A nanobody against a helical face of tubulin-specific chaperone A

How does a binder hold a surface where charged and oily side chains lie side by side? That is the problem posed by this helical site on tubulin-specific chaperone A from Cantharellales, of which our sequence may be a single domain. Leucine, isoleucine, methionine and tyrosine offer surface to cover, but among them sit acids and bases that are costly to bury without a partner. Every binding effect described here, like every structure, is predicted by computation and has not been measured.

The target sequence is: MSQHDIDNVRRQMKIKTGSVKRLWKEHNLYRQEALQLKVKHDKLVADGADEYDIKNAKKIWDEGEKMISDSENRLAKAIIELRELVVR

The starting nanobody is: QVQLQESGGGLVQAGGSLRVSCAASGRTDDISVMAWFRQAPGKEREFLAAMGLADRTRYGDSVRGRFTISRDYAKNSVDLQLDGLRPEDTAVYYCAAKRTPLRFGLESGYAYWGQGTQVTVSS

Modelled complex:
């Protein structure tokens, strides 16, 4: 393996590690926000708030849940790509 | 405790390009989204583009295809490339940041704001 090839692998490892770290943090932030949105929604229901407000809170919470799943999938893919680079 | 500083504004001819940059400092580890807004005289502040931690992006409708948001890891900045500039793009361009990752285009969700940089496009 040439020095050029070694340097390229090291560069790709650094890039992919950074991506995994950012995706991990992003995923955790979506989880944290979705929990707060659930709390907001549940409080509106408990307080007997207007139907429109409850529906809107549910929509925003659902968007948060969707982003948890999306970020988890992206994170899983990034971890696989990094593992494949490392084990080569 | 996040400070945002814009740079790169100025005077440019119609059809020209500018690159504006936003550097964040202070307690930046909690920031999930950085975004660009603009405000022309007598108008409301308008969403232009945003970037999340994992490079997820969103663009405002009026600038789709002309402006490009990017992260410069070497400079630790979030930049907006302004292409095909028109006189109606004349405005103060603001950098903003939020802690929460949802709803990139919602102005009220942004906790931190820069002072703005003036972009002036001459005809």
């Amino acid at each position: 393996m040439s020095q050029h090839d070694i340097d390229n692998v090291r560069r790709q490892m650094k890039i992919k590690t950074g991506s995994v770290k950012r995706l991990w943090k992003e995923h955790n932030l979506y989880r944290q926000e979705a929990l707060q949105l659930k709390v907001k929604h549940d409080k509106l229901v408990a307080d007997g708030a207007d139907e429109y407000d409850i529906k809107n809170a549910k929509k925003i919470w659902d968007e948060g849940e969707k982003m948890i799943s999306d970020s988890e999938n992206r994170l899983a893919k990034a971890i696989i790509e990094l593992r494949e680079l490392v084990v080569r | 405790q996040v400070q945002l500083q814009e740079s790169g504004g100025g005077l440019v001819q119609a059809g020209g390009s500018l690159r504006v940059s936003c550097a964040a400092s202070g307690r930046t580890d909690d920031i999930s989204v950085m975004a660009w807004f603009r405000q022309a005289p007598g108008k409301e502040r308008e969403f232009l583009a945003a970037m999340g931690l994992a490079d997820r992006t969103r663009y405002g409708d009026s600038v789709r295809g002309r402006f490009t948001i990017s992260r410069d890891y070497a400079k630790n900045s979030v930049d907006l490339q302004l292409d095909g500039l028109r006189p109606e793009d004349t405005a103060v361009y603001y950098c903003a940041a939020k802690r929460t990752p949802l709803r990139f285009g919602l102005e009220s969700g942004y906790a931190y704001w820069g002072q703005g940089t003036q972009v002036t496009v001459s005809s």

Residues are numbered sequentially along each chain, without an antibody numbering scheme. At the outset, the binder's D29 in CDR1 meets target K25. In CDR2, L53, A54 and R56 face a stretch that includes target R22, E26, D70 and R74, with framework Y73 also touching R22. CDR3 residues 100 to 103 cover the area around target Y30, E33 and I60. Each variant carries one or more swaps in the binder and is compared with the parent sequence, the best design up to that point.

What happens if we reverse a charge in CDR1 with D29->R? The result is a large predicted loss. The aspartate has a hydrogen bond involving the backbone with target K25, whereas the variant cannot be placed reliably on the target. An arginine near that lysine may be repelled. The parent sequence stays.

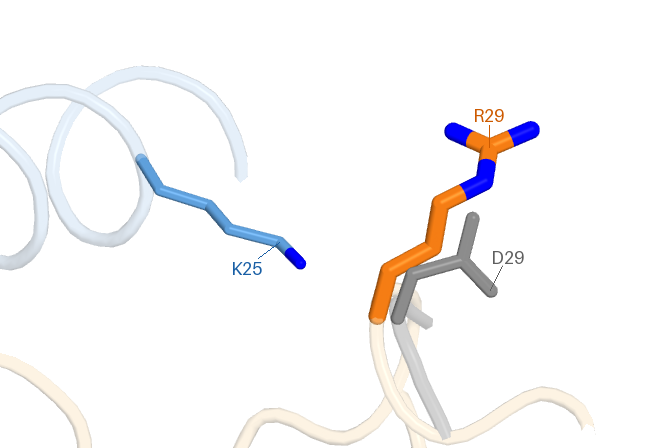
D29->R is overlaid on the parent's pose near target K25, with the old side chain gray, the new one orange and target residues blue. Dashes in these pictures mark polar contacts in a single prediction; the text follows the consensus of the predictions, so the two can differ.

How do S32->A in CDR1 and R103->V in CDR3 fare together? They rank far worse. In the parent, the serine grazes target L29 and the arginine rests against target I60. Both replacements are nonpolar, and valine has much less reach than arginine, but with no dependable model of the complex we cannot apportion the blame.

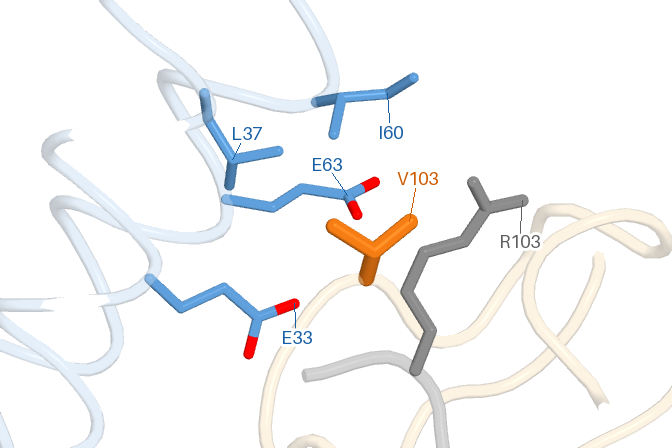
R103->V is shown with target E33, L37, I60 and E63.

Can an isomer stand in for leucine, as in the CDR3 swap L102->I? It is predicted to destabilize the complex greatly. Isoleucine keeps the contacts with target Y30, E33, E63 and G64 and the backbone hydrogen bond to E33, but no longer reaches M67. Binder R103 gains a salt bridge to target E63, yet the variant is dropped. Branching next to the backbone probably suits this spot poorly.

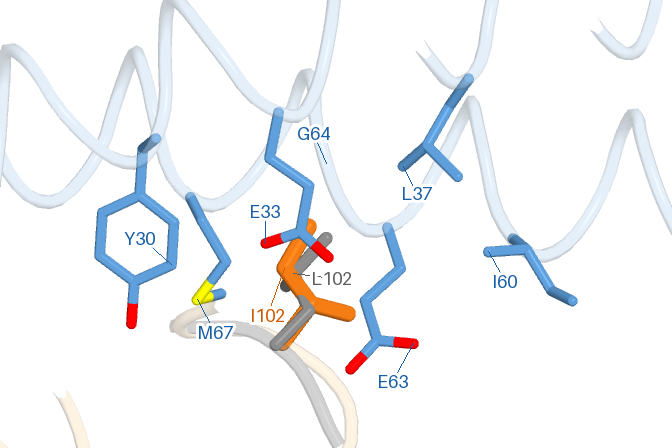
L102->I is shown with surrounding target residues, including Y30, E33 and M67.

Now suppose CDR1 receives D29->W and D30->Y. Where does that leave us? We get a large predicted loss, and no trustworthy binding arrangement. Binder D29 had its bond to target K25, while binder D30 had no lasting contact. Trading both acids for bulky rings may remove a useful attraction to the lysine or distort the loop.

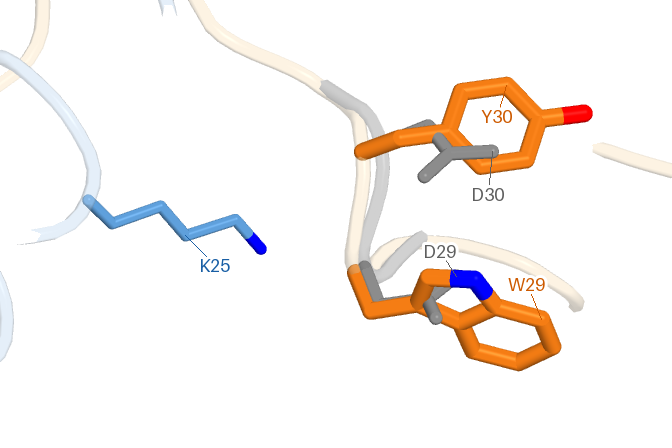
D29->W and D30->Y are overlaid on the parent's pose near target K25.

What about aromatic rings in CDR3, through R99->Y and L102->F? This variant ranks worse and is set aside. The arginine only brushed target L29, and the tyrosine finds no steady partner. Phenylalanine reaches target L37 and I60 but gives up leucine's contact with Y30 and its backbone bond to E33. Binder P101 gains a backbone bond to target Y30 while losing its packing against E33, and binder A54 leaves target E26. Either swap could be responsible.

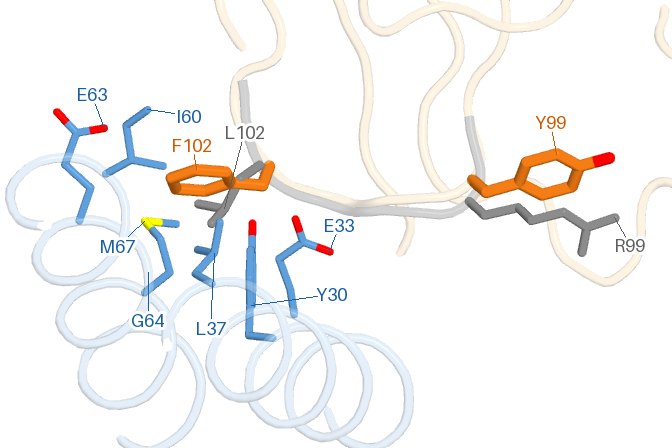
R99->Y and L102->F are shown with target residues including Y30, E33, L37 and I60.

What does S32->P do in CDR1? It gives a predicted gain. Where serine just skimmed target L29, the proline ring settles against it. Binder R103 also forms a salt bridge with target E63, although binder A54 loses contact with target E26 and binder Y73 loses its hydrogen bond to target R22. Proline offers a nonpolar surface and restricts the backbone, and either might help. This variant becomes the parent sequence.

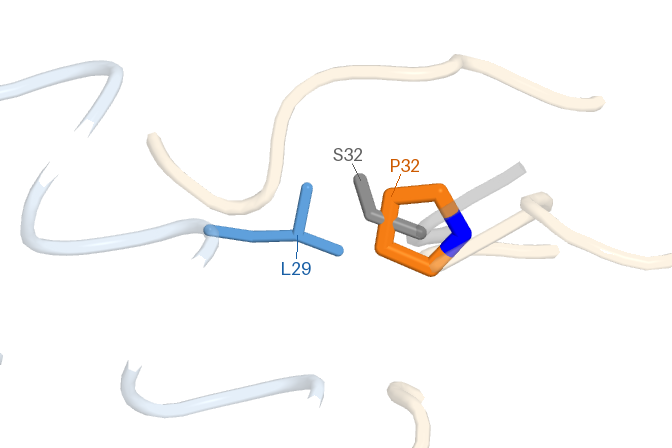
S32->P is shown beside target L29.

How does a polar amide, P32->N, compare at the same place? It ranks far worse, so proline stays. Asparagine still lies against target L29, but binder L53 loses its backbone bond to target R22, which binder A54 now touches. The more flexible, polar residue may be a poorer neighbor for leucine and let the adjacent loop shift.

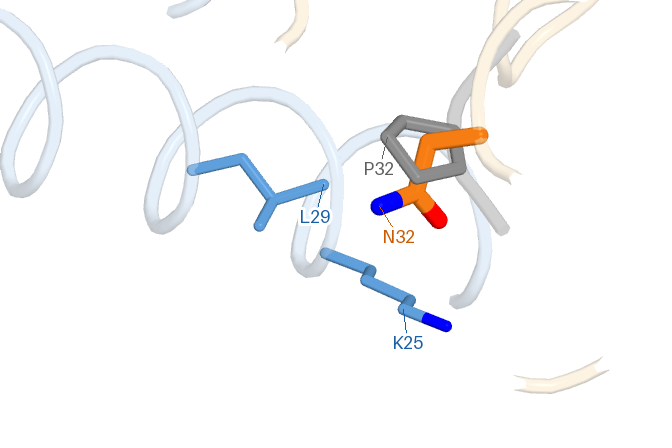
P32->N is shown with target K25 and L29.

What follows from L53->G in CDR2 combined with P101->S in CDR3? A large loss is predicted, and the binder's position becomes uncertain. The leucine had covered target K25 and E26 and made a backbone bond to R22, while the proline had lain across target L29, Y30 and E33. Both swaps remove nonpolar surface and loosen a loop, and this pair cannot tell us which matters more.

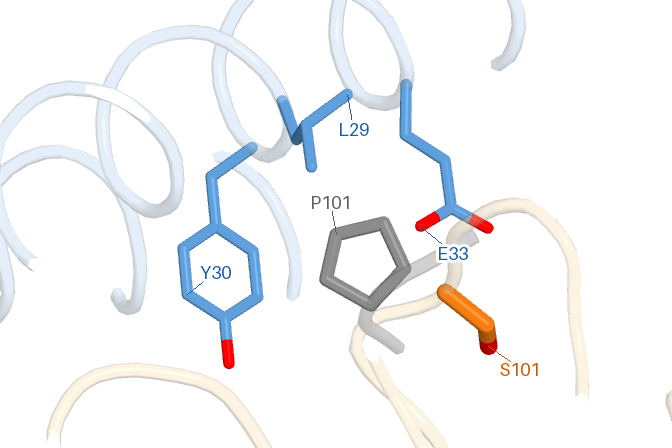
P101->S is overlaid on the parent's pose with target L29, Y30 and E33.

And if position 32 takes a larger hydrocarbon, with P32->I? That swap is predicted to destabilize the complex strongly. Isoleucine contacts target L29 just as proline does, while binder T100 loses its contact with target E33. Since asparagine and isoleucine both touch L29 and both fall short, proline's advantage plausibly lies in the loop shape it imposes.

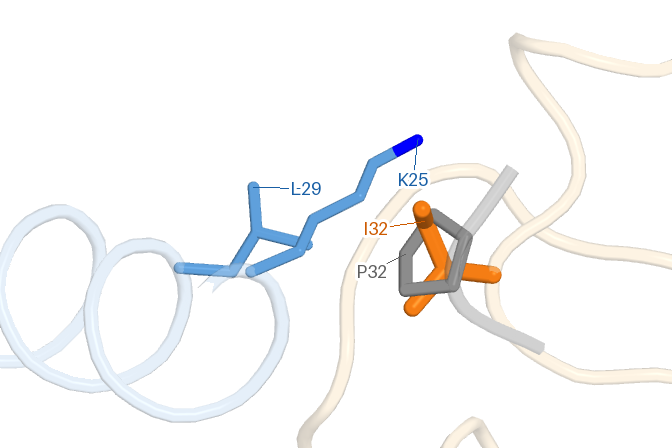
P32->I is shown with target K25 and L29.

What comes of the neighboring CDR3 swaps P101->V and L102->F? Together they are predicted to stabilize the complex. Valine keeps the packing against target L29 and Y30 and, in place of packing against E33, makes backbone hydrogen bonds to Y30 and E33. Unlike proline, it has a backbone NH to donate. Phenylalanine retains the backbone bond to target E33 and the contacts with E63 and G64, trading packing against Y30, E33 and M67 for L37 and I60. Binder R103 now lies along target E63, while binder R56 loses a hydrogen bond to target Y30. Phenylalanine also appeared in a losing pair, so the credit belongs to this combination. Both swaps join P32 in the new parent sequence.

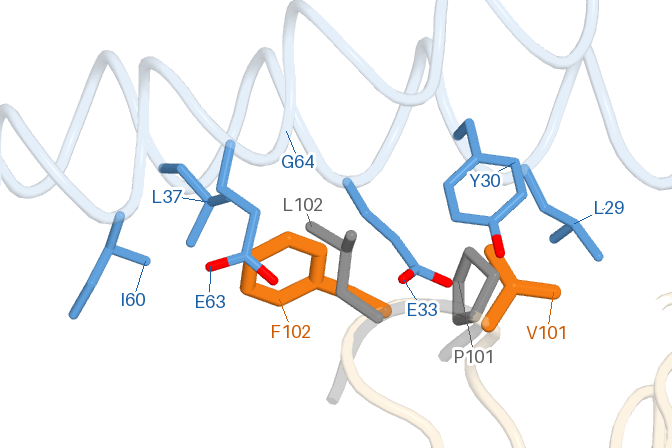
P101->V and L102->F are shown with target residues including L29, Y30, E33, L37 and I60.

Can CDR2 carry its charge elsewhere, by way of L53->R and R56->I? The variant ranks far worse, with no convincing docked structure. In the parent, L53 lies against target R22, K25 and E26, and R56 forms salt bridges with target E26 and D70. The swaps place a positive charge near target bases and remove one from between acids, and either could be costly.

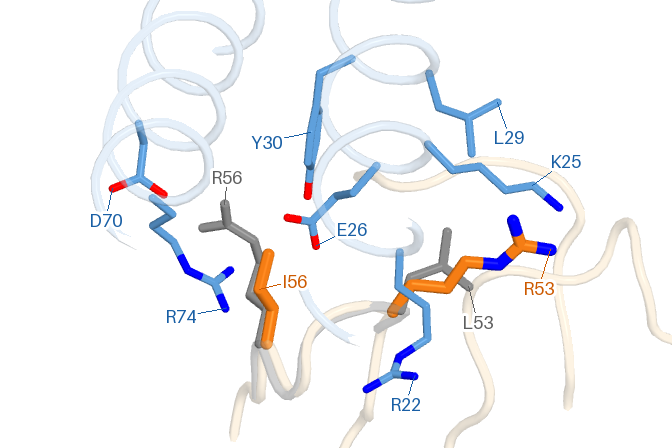
L53->R and R56->I are overlaid on the parent's pose with target residues including R22, K25, E26 and D70.

What does R56->I do alone? It too brings a large predicted loss and leaves the binder without a well-defined position. Besides its salt bridges, the arginine packs against target M67 and R74, despite sharing the latter's charge. Isoleucine would relieve that repulsion but cannot pair with an acid, which suggests that the salt bridges and long reach outweigh it.

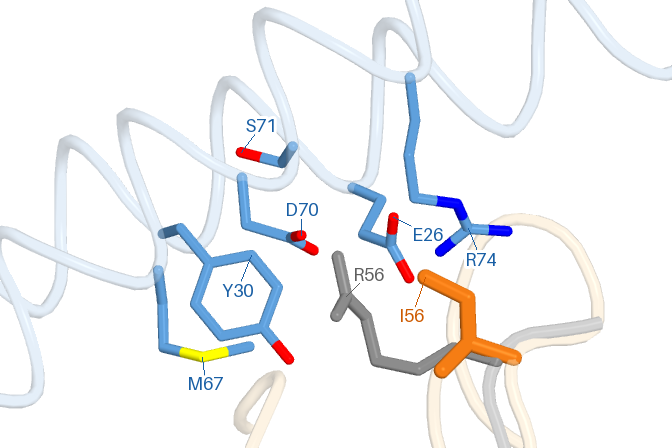
R56->I is overlaid on the parent's pose with target residues including E26, M67, D70 and R74.

How does the design take amides in place of acids, D29->N in CDR1 and D55->Q in CDR2? The pair is predicted to destabilize the complex severely. Asparagine preserves the backbone bond to target K25, glutamine grazes target R74 as aspartate did, and binder D30 gains a salt bridge to K25. In CDR3, however, V101 loses its bond to target Y30, and F102 and R103 stop packing against target E63, with F102 now touching E33. Losing negative charge near target bases may matter, but the local contacts do not explain the result.

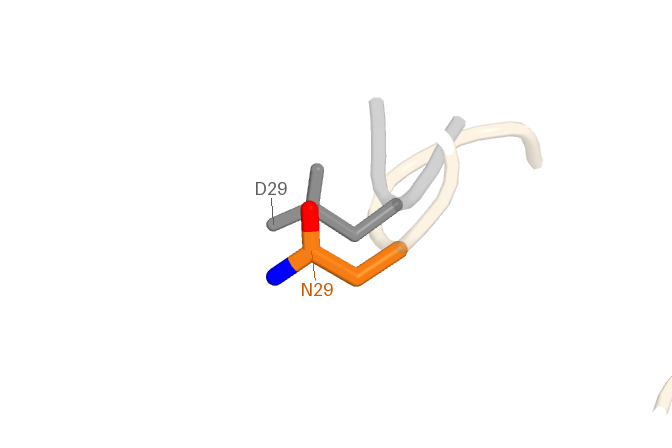
D29->N is shown, with no target residue close enough to be drawn.

Consider P32->A together with F102->L. What is the effect? It is a large predicted loss. Alanine hardly reaches target L29. Leucine regains target Y30 and M67 but surrenders L37, I60 and E63. Binder R56 recovers its hydrogen bond to target Y30, while binder V101 loses its own and R103 stops packing against target E63. The result fits a preference for proline at 32, but does not isolate the value of phenylalanine.

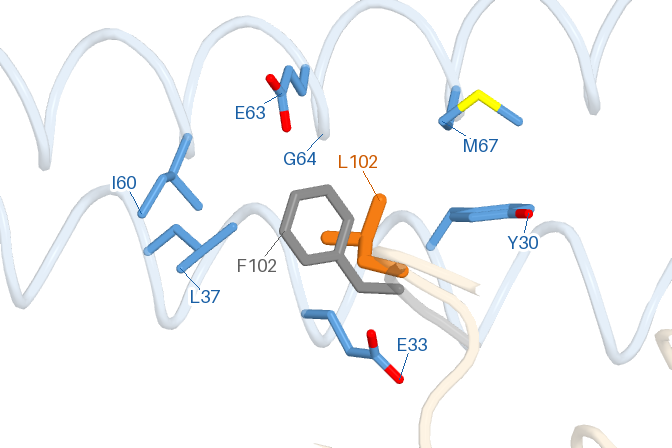
F102->L is shown with target residues including Y30, L37, I60 and M67.

What if we enlarge a ring at the edge of the interface, with F104->W in CDR3? This ranks far worse. Either ring makes only glancing contact with target Y30. Yet binder V101 loses its backbone bond to Y30, and binder F102 loses its bond to target E33 and its contact with I60, leaning on Y30 and E33 instead. The extra bulk seems to displace the loop.

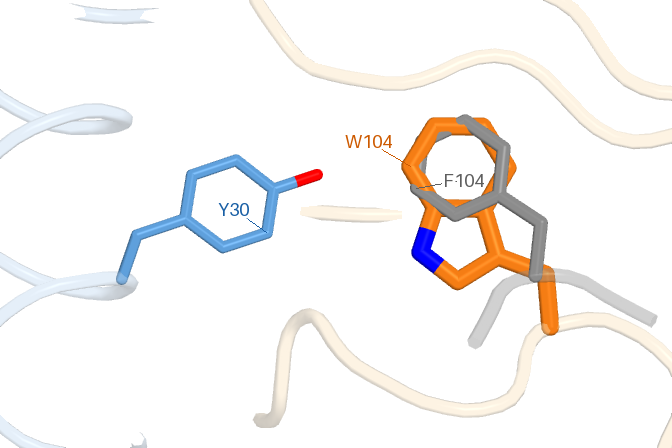
F104->W is shown beside target Y30.

Does R103->M, which keeps a long chain but removes the charge, change matters? It does, with a large predicted loss. Arginine lies along target E63 and forms a salt bridge with it, whereas methionine holds no steady contact. Binder F102 shifts from target I60 toward Y30, E33 and M67, and the backbone bonds from binder L53 to target R22 and from V101 to Y30 disappear. The charge pair probably helps to position CDR3.

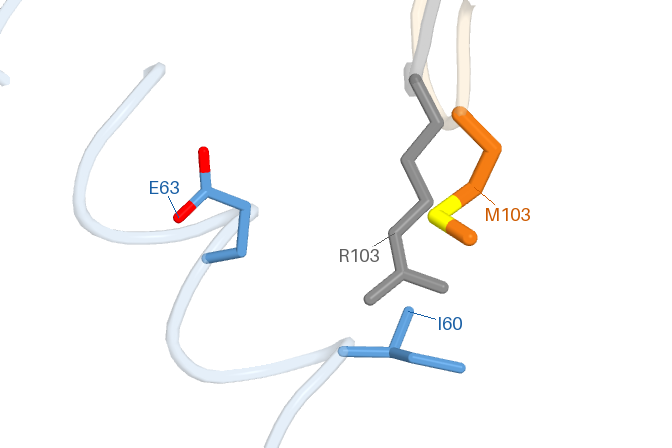
R103->M is shown with target I60 and E63.

What is the effect of L53->G by itself? It is predicted to destabilize the complex greatly, and no reliable placement emerges. Leucine makes a backbone bond to target R22 and lies against R22, K25 and E26, whose side chains have hydrocarbon stems beneath their charged tips. Glycine could still make the bond, so the likely cost is lost packing or a floppier CDR2.

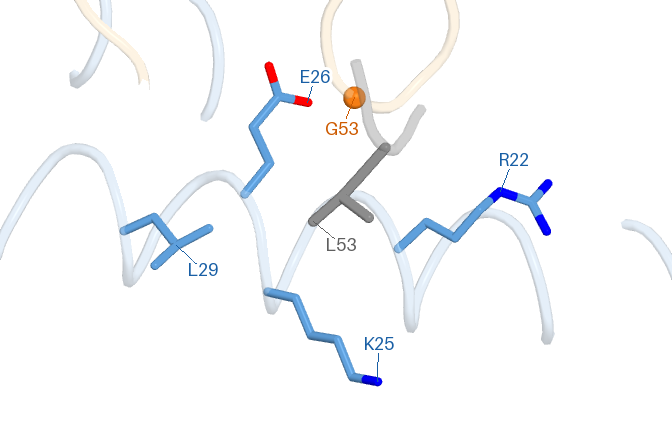
L53->G is overlaid on the parent's pose with target R22, K25, E26 and L29.

How much does a hydroxyl matter, when T100->V replaces it with a methyl in CDR3? The variant ranks far worse. Valine touches target E33 as threonine does, but binder V101 loses its backbone bond to target Y30 and R103 no longer packs against target E63. The hydroxyl may support the loop's shape or sit more comfortably beside the acid, though the contacts do not settle this.

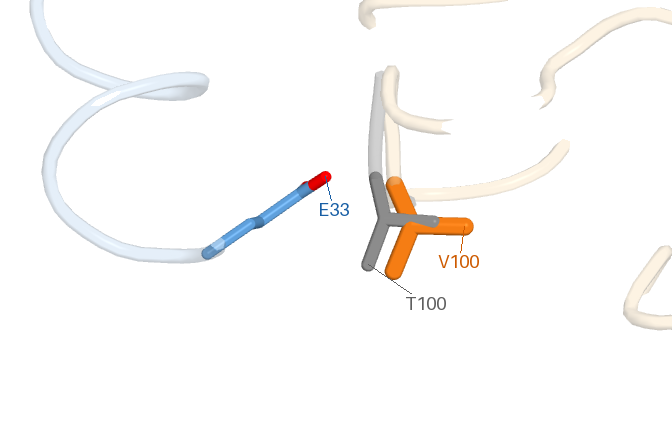
T100->V is shown beside target E33.

The best design overall therefore carries S32->P, P101->V and L102->F. It ranks far better than the starting nanobody, and its interface is predicted with confidence.

Its sequence is: QVQLQESGGGLVQAGGSLRVSCAASGRTDDIPVMAWFRQAPGKEREFLAAMGLADRTRYGDSVRGRFTISRDYAKNSVDLQLDGLRPEDTAVYYCAAKRTVFRFGLESGYAYWGQGTQVTVSS

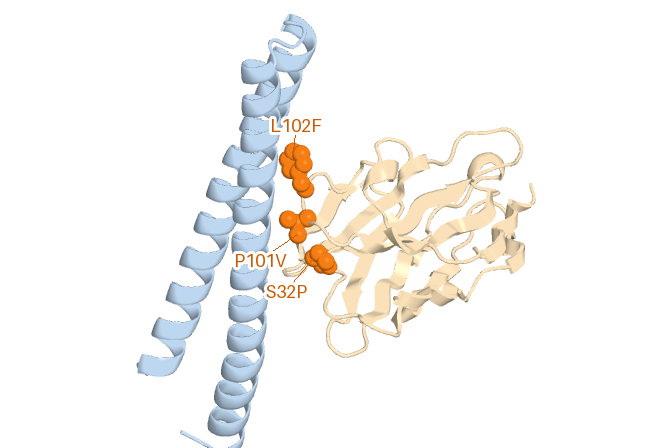
The final complex is shown with the target pale blue, the binder pale orange and the side chains that differ from the start as orange spheres.

So what does this target want from a binder? In CDR3, the predictions favor valine at 101 paired with phenylalanine at 102, covering target L29, Y30, L37 and I60 while making backbone hydrogen bonds to Y30 and E33. They favor a small polar threonine at 100 and an arginine at 103 that pairs with target E63. In CDR2 they favor leucine at 53, against the stems of target R22, K25 and E26, and arginine at 56, bridging target E26 and D70. In CDR1 they favor proline at 32 beside target L29 and keeping aspartate at 29 near target K25. Binder A54 and Y73 complete the interface, though neither is varied here.

The predictions argue against nonpolar replacements for either interface arginine, a positive charge at binder position 29, glycine at 53, isoleucine at 102 and a larger ring at 104. Even swaps that keep their own contacts can disturb those of their neighbors, so the designs expected to bind best are those that preserve loop shape along with the matching of charges.